Researcher: The target is a PID domain-containing protein from Euteleosteomorpha: MPENWTDTRETLLEGMVFQLKYLGVTLVEQPKGEELSAAAVKRIVATAKASGKKLQKVTLKVSPRGIILYDYASNQLIENISIYRISYCTADKMHDKVFAYIAQSQQNETLECHAYLCTKRKVAQAVTLTVAQAFRVAFEFWQAAKEGTHGHPG

The starting design is a 67-residue minibinder: SEEEELRQRLEEIFDEIDELFEELARAEDEEDENTEGGPGEAEELEQRLLELHEEVFSEFFRFFQRQ

Co-folded model of the target and the binder:
Amino acid sequence: MPENWTDTRETLLEGMVFQLKYLGVTLVEQPKGEELSAAAVKRIVATAKASGKKLQKVTLKVSPRGIILYDYASNQLIENISIYRISYCTADKMHDKVFAYIAQSQQNETLECHAYLCTKRKVAQAVTLTVAQAFRVAFEFWQAAKEGTHGHPG
Amino acid sequence: SEEEELRQRLEEIFDEIDELFEELARAEDEEDENTEGGPGEAEELEQRLLELHEEVFSEFFRFFQRQ
């Protein structure tokens, strides 16, 4: 356990924010996998390059509830992705400034890979590690909520 | 129980992650003091950290798929 885990936990509870550029989304057929995500990222990057459009700058906020996206310029909410819909997160090895996650669509059961361009390789890694720590905290909350009924199991 | 098994597995993973953070901190200090020790050690530790964190997603998702 890192020496400053308590401070990291409190920061995560408030929400850790990252300024990223949205690359796009593509459908995937499975909820996880390094090869699957790498292929999805490759398709997303290729599509973004072919479009020639300027990438949307976003604020990505990570907390134990999941990922919240805001448009950077307007600060308007784009999407709130519940942590229970997220099945996989990764910092891509080929496009090492790219952070990606796979999430189940809220409207149906399709799986979507979303990719974001970070300023540095270590930022993509930091976002990935932060999401994993958010899962750790979310599970602790889930456990505590069940145990909060002491003497009333069920 | 499946819940207790997940708790135990996640605890093991995060214990390993904590140990790797300590190793990475030492490796980064050595790189500052000894350039021959090389950036490869810190990068390898970072990759191992990512692999362990990706295992967290697998365990967590597997558990909630069965609920």

Where do they meet?

Modeller: The binder's two helices lie against a target helix bearing Leu129, Ala132, Phe135, Arg136, Phe139 and Trp142. The second binder helix also runs beside the target's Tyr84 and its strand from Ser87 to Thr90. All structures and binding effects here are computed, not measured, and may be mistaken.

Researcher: With the starting design as the incumbent, what does F14I/F63W do?

Modeller: Predicted affinity decreases. In the incumbent, Phe14 rests on target Arg136 and Phe63 on target Trp142. Isoleucine gives up a flat ring and tryptophan needs more room, but the mutant has no reliable pose to show which matters.

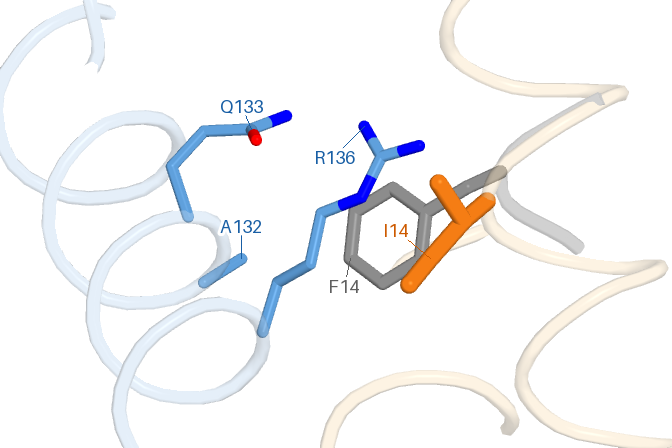
Binder edit F14I, overlaid on the incumbent's pose near target Ala132, Gln133 and Arg136, with the old side chain gray, the new one orange and target residues blue. These views use one predicted model apiece and draw its polar contacts as dashes; some don't hold up in repeat predictions, and the text doesn't count them.

Researcher: What about D18K/S58N/F61A?

Modeller: The combination is predicted to be harmful, and its placement is uncertain. Binder Asp18 grazes target Arg136, Ser58 hydrogen-bonds to target Lys32, and Phe61 covers target Pro31 and Ser87. Putting lysine near an arginine or removing that ring could each be costly.

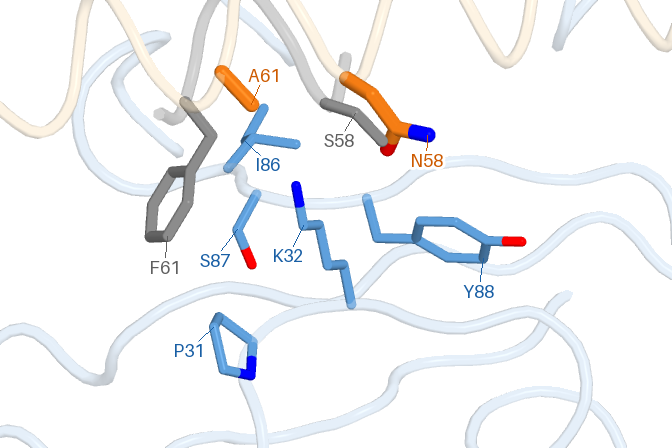
Binder edits F61A and S58N near target Pro31, Lys32 and Ser87.

Researcher: And S58E/F64E?

Modeller: Predicted affinity decreases, with no dependable pose. Glutamate at 58 could in principle pair with target Lys32, as the serine's hydroxyl does. However, Phe64 sits against target Tyr84 and Trp142, where a carboxylate seems a poor substitute. The two effects cannot be separated.

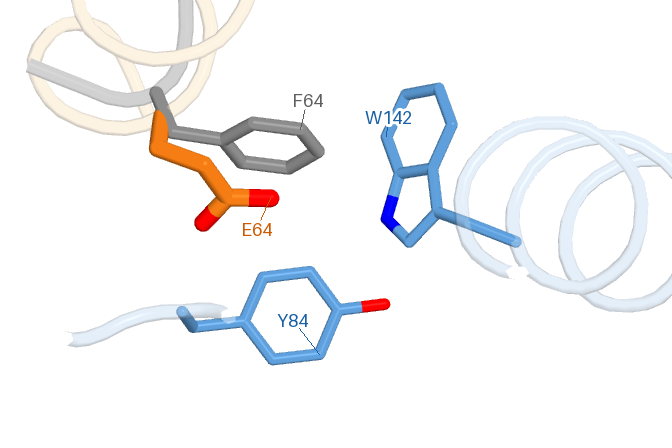
Binder edit F64E beside target Tyr84 and Trp142.

Researcher: How does E3D fare?

Modeller: It is predicted to be harmless, with no real gain, so the incumbent stays. Binder Glu3 leans on target Trp142 and Lys146 and forms a salt bridge with the lysine. The shorter aspartate keeps the bridge and loses the packing, which appears dispensable.

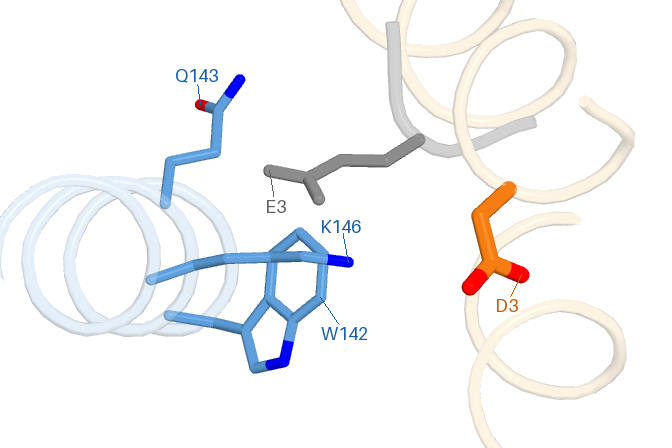
Binder edit E3D near target Trp142 and Lys146.

Researcher: What happens with F14Y/E54Y/F57W?

Modeller: This mutant is predicted to be harmful. Besides altering the ring on target Arg136, it replaces Glu54, which hydrogen-bonds to target Tyr88 and Thr90, and enlarges Phe57, which lies between the target's strand and helix. Crowding is plausible, but the new pose is too uncertain to confirm it.

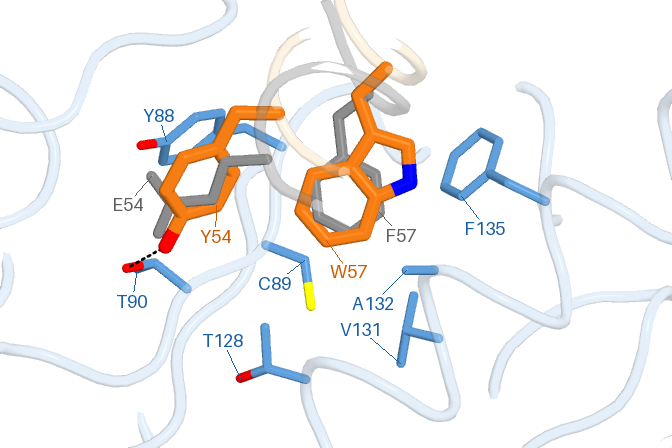
Binder edits F57W and E54Y among target Tyr88, Thr90, Ala132 and Phe135.

Researcher: What does E46Y do?

Modeller: Predicted affinity holds steady. Binder Glu46 forms salt bridges with target Arg121 and Lys122, whereas tyrosine lies against target Gln125 and Leu129. Charge pairing and packing seem an even trade here, and the edit is not kept.

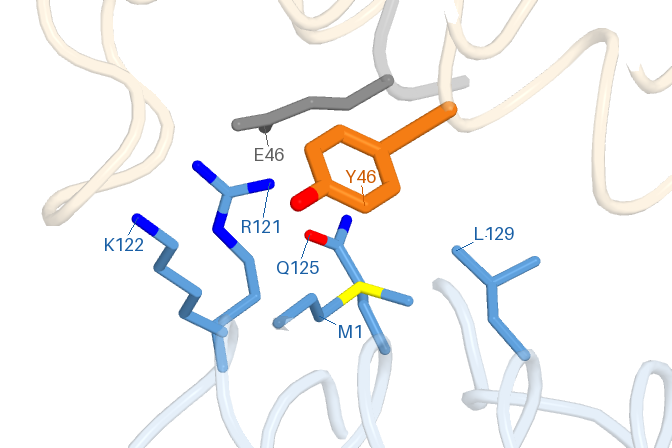
Binder edit E46Y near target Arg121, Lys122, Gln125 and Leu129.

Researcher: And E3L?

Modeller: The edit is predicted to be harmless, though no improvement. Leucine retains contact with target Trp142 and gives up the salt bridge to target Lys146. Together with the aspartate result, this suggests that neither interaction is essential on its own.

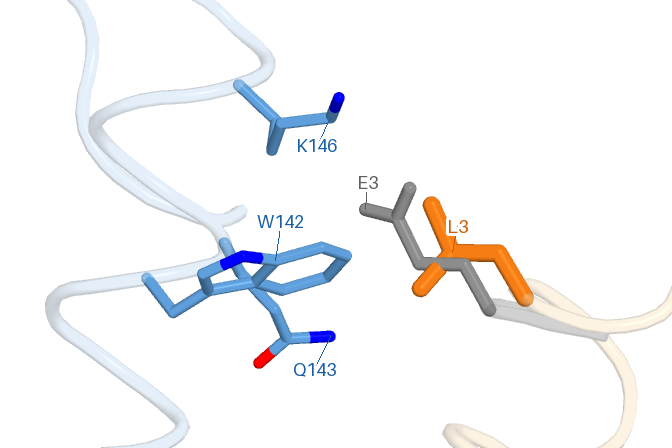
Binder edit E3L beside target Trp142 and Lys146.

Researcher: What about F60Y/F61N?

Modeller: Predicted affinity decreases, and the binder cannot be placed with confidence. Its Phe60 nestles among target Tyr84, Phe135 and Phe139, while Phe61 meets target Pro31 and Ser87. Both edits add polar groups, which may be hard to bury without hydrogen-bond partners.

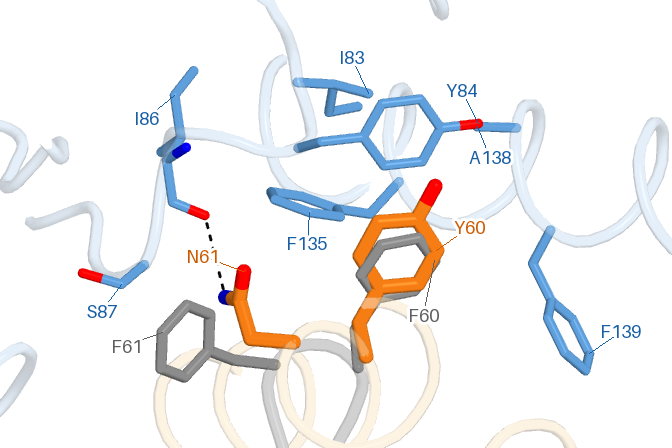
Binder edits F60Y and F61N near target Tyr84, Ser87, Phe135 and Phe139.

Researcher: How does L50F compare?

Modeller: Predicted affinity is essentially unchanged. Leucine and phenylalanine both touch target Gln125, Thr128 and Leu129, so the ring finds no new partner. Binder Glu46 also loses its bridge to target Lys122. The incumbent stands.

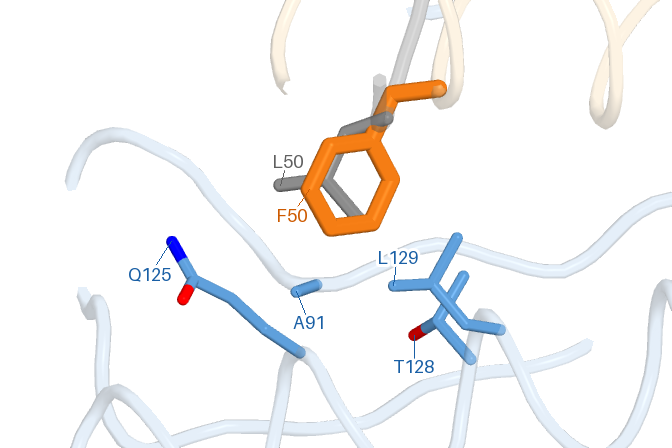
Binder edit L50F against target Gln125, Thr128 and Leu129.

Researcher: And F14L/E28D/E46N?

Modeller: Together they are predicted to be harmful, leaving the pose unresolved. The edits remove the ring on target Arg136, shorten a side chain that only brushes target Lys122, and neutralize Glu46. Since tyrosine is tolerated at 46, losing Phe14 is the likelier cause, though that is unproven.

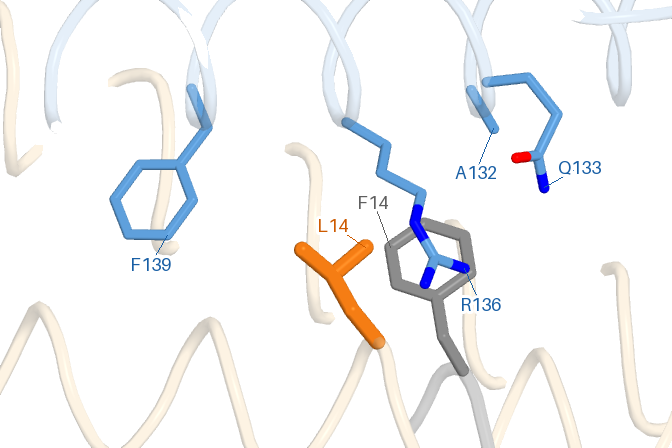
Binder edit F14L near target Arg136 and Phe139.

Researcher: What does F21Y/E54Q do?

Modeller: Predicted affinity increases, and this mutant becomes the incumbent. Binder Phe21 has no consistent target contact, and tyrosine there only skims target Leu129. Gln54 preserves the hydrogen bonds to target Tyr88 and Thr90 and adds packing on Tyr88. A neutral amide may be easier to bury against the strand than a carboxylate, but neither edit appears alone.

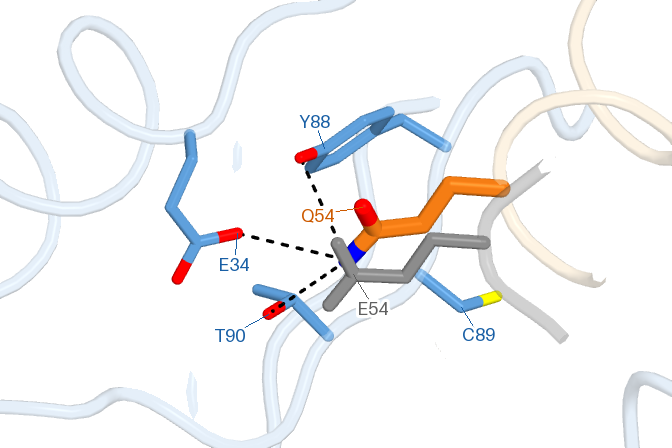
Binder edit E54Q beside target Glu34, Tyr88 and Thr90.

Researcher: On that incumbent, what about F57T?

Modeller: Predicted affinity increases greatly, so the edit is carried forward. Phenylalanine touches target Tyr88, Cys89, Val131, Ala132 and Phe135. Threonine keeps Phe135 and meets target Ile86 and Ser87 instead of the others. Meanwhile, binder Gln54 gains a hydrogen bond to the backbone of target Cys89, and Phe61 reaches target Ile86. The smaller side chain probably lets the helix settle closer to the strand.

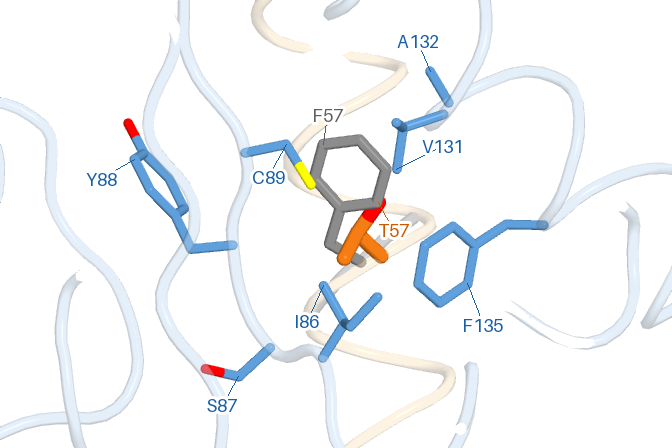
Binder edit F57T among target Ile86, Ser87, Tyr88 and Phe135.

Researcher: How does E11L fare?

Modeller: It is predicted to be very harmful. In the incumbent, Glu11 hydrogen-bonds to target Gln143. Leucine cannot, and it scarcely reaches that residue or target Phe139. Binder Gln54 also loses its bond to target Tyr88, so the polar link may help position the whole binder.

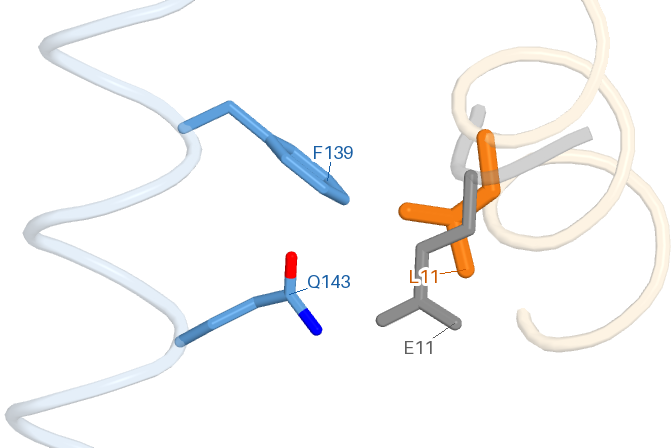
Binder edit E11L near target Phe139 and Gln143.

Researcher: And Q54N/Q65N?

Modeller: The pair is predicted to be harmless but no better, and is set aside. Asn54 loses the hydrogen bond to target Tyr88, yet still lies against that ring and bonds to the backbone of target Cys89. At binder position 65, a bond to target Gln104 gives way to one with the backbone of target Tyr84. The shorter amides apparently find adequate partners.

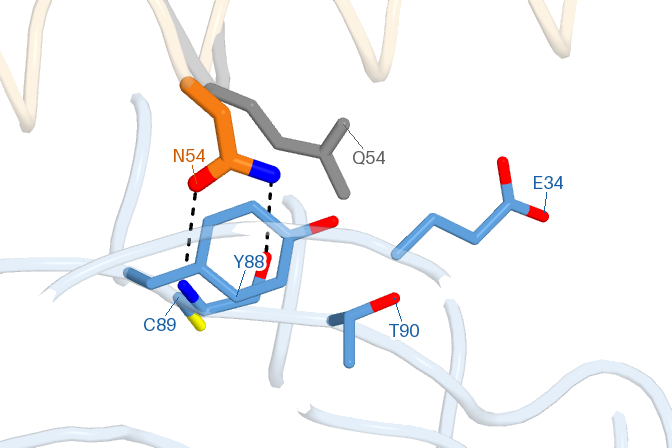
Binder edit Q54N beside target Tyr88, Cys89 and Thr90.

Researcher: What happens with Q54H/F61L?

Modeller: Predicted affinity decreases sharply. His54 retains the same contacts as the tolerated asparagine. Phe61, however, spans target Pro31, Arg85, Ile86, Ser87 and Gln104, and leucine keeps only Ser87. That points to the lost ring, without clearing histidine. New salt bridges to target Arg121 and Lys122 do not make up the loss.

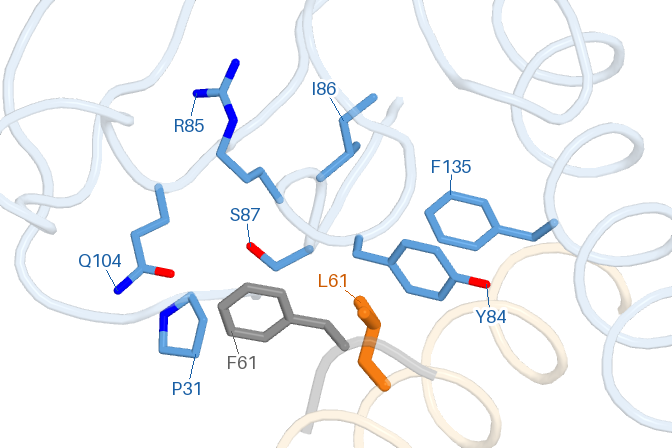
Binder edit F61L near target Pro31, Ile86, Ser87 and Gln104.

Researcher: What about D18L?

Modeller: A large decrease in affinity is predicted. In the incumbent, Asp18 forms a salt bridge with target Arg136, whereas leucine makes no lasting target contact. Binder Glu11 loses its bond to target Gln143 as well, and Phe14 leaves target Phe139. The charge pair seems to hold the first helix in place.

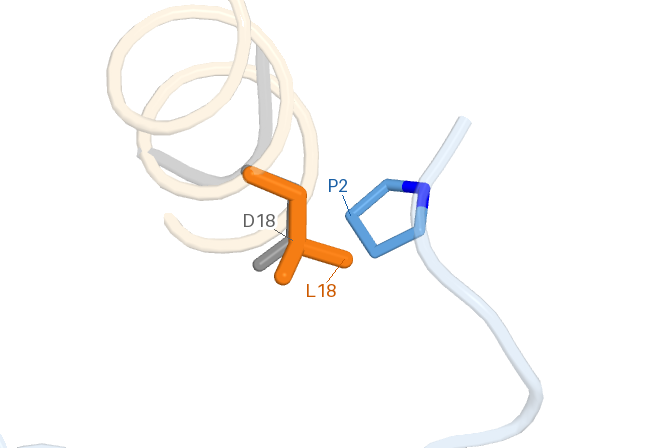
Binder edit D18L near target Pro2, with the old binder overlaid on the new pose.

Researcher: And D18M/Q65I?

Modeller: This mutant is predicted to be strongly harmful, with no trustworthy pose. Methionine cannot form the salt bridge with target Arg136, nor isoleucine the hydrogen bond to target Gln104. Given the leucine result, losing Asp18 could be explanation enough.

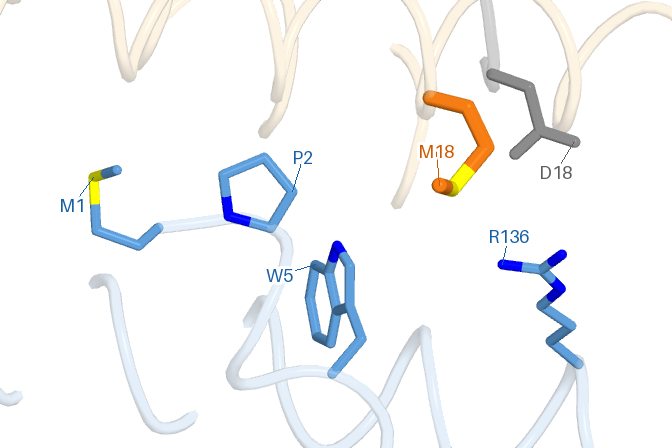
Binder edit D18M near target Met1, Pro2, Trp5 and Arg136.

Researcher: What does L6F/I13L/F63Y do?

Modeller: It is predicted to be helpful and becomes the incumbent. Binder Leu6 touches target Trp142, while phenylalanine reaches target Phe139 too. Tyr63 stays on Trp142 as Phe63 does, and neither residue at 13 makes a consistent target contact. Nearby, binder Glu11 gains packing on Phe139 while Arg7 and Phe60 lose it. Better coverage of this aromatic patch may explain the gain, but no single edit can be credited.

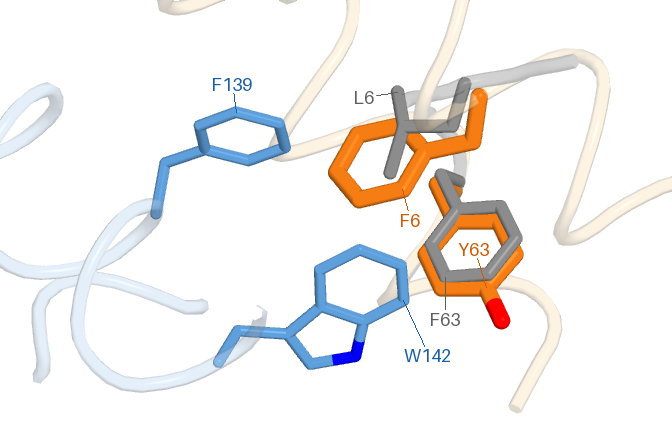
Binder edits L6F and F63Y against target Phe139 and Trp142.

Researcher: How does L10M/R62E compare?

Modeller: Predicted affinity barely moves, so the incumbent stays. Methionine rests on target Phe139 just as leucine does. Arg62 has no regular partner, and glutamate there forms a salt bridge with target Lys32. The contacts don't explain why that brings no benefit.

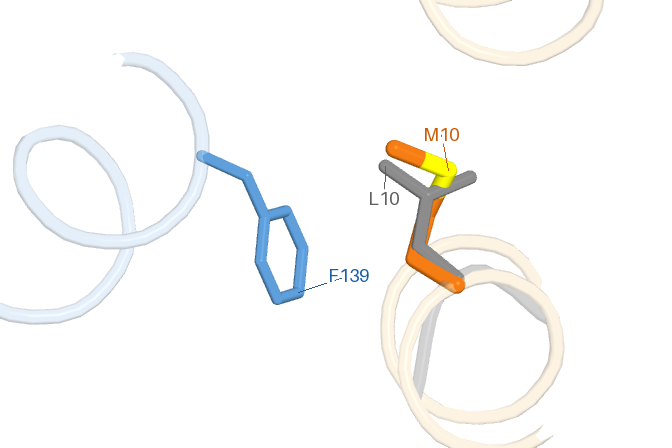
Binder edit L10M against target Phe139.

Researcher: Which design is best overall?

Modeller: The one carrying L6F/I13L/F21Y/E54Q/F57T/F63Y. Its predicted affinity is far higher than the starting design's, and its interface is modelled with confidence.

Its sequence is: SEEEEFRQRLEELFDEIDELYEELARAEDEEDENTEGGPGEAEELEQRLLELHQEVTSEFFRYFQRQ

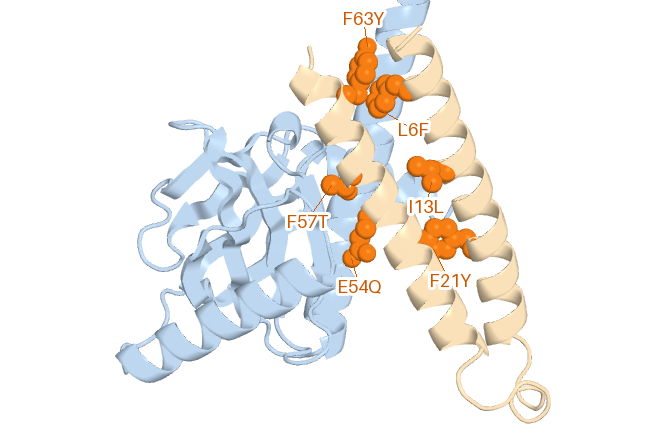
The whole final complex, with the target pale blue, the binder pale orange and side chains that differ from the start as orange spheres.

Researcher: What does this target want from a binder?

Modeller: Along the target's strand, the predictions favor a close fit: a small threonine at binder position 57, a neutral amide at 54 bonding to the backbone of target Cys89, and phenylalanine at 61 spreading from target Pro31 to Gln104.

Around target Tyr84, Phe135, Phe139 and Trp142, they favor aromatic side chains at binder positions 6, 14, 60, 63 and 64, with leucine or methionine at 10, although that evidence comes from combined edits. On the first helix they favor specific polar partners, Glu11 for target Gln143 and Asp18 for target Arg136. Binder positions 3, 46, 50 and 62 look more forgiving.

The predictions argue against hydrophobic replacements at 11 and 18, a bulky ring at 57, and giving up the ring at 61. They give no reason to expect that an extra salt bridge at the rim will by itself strengthen binding.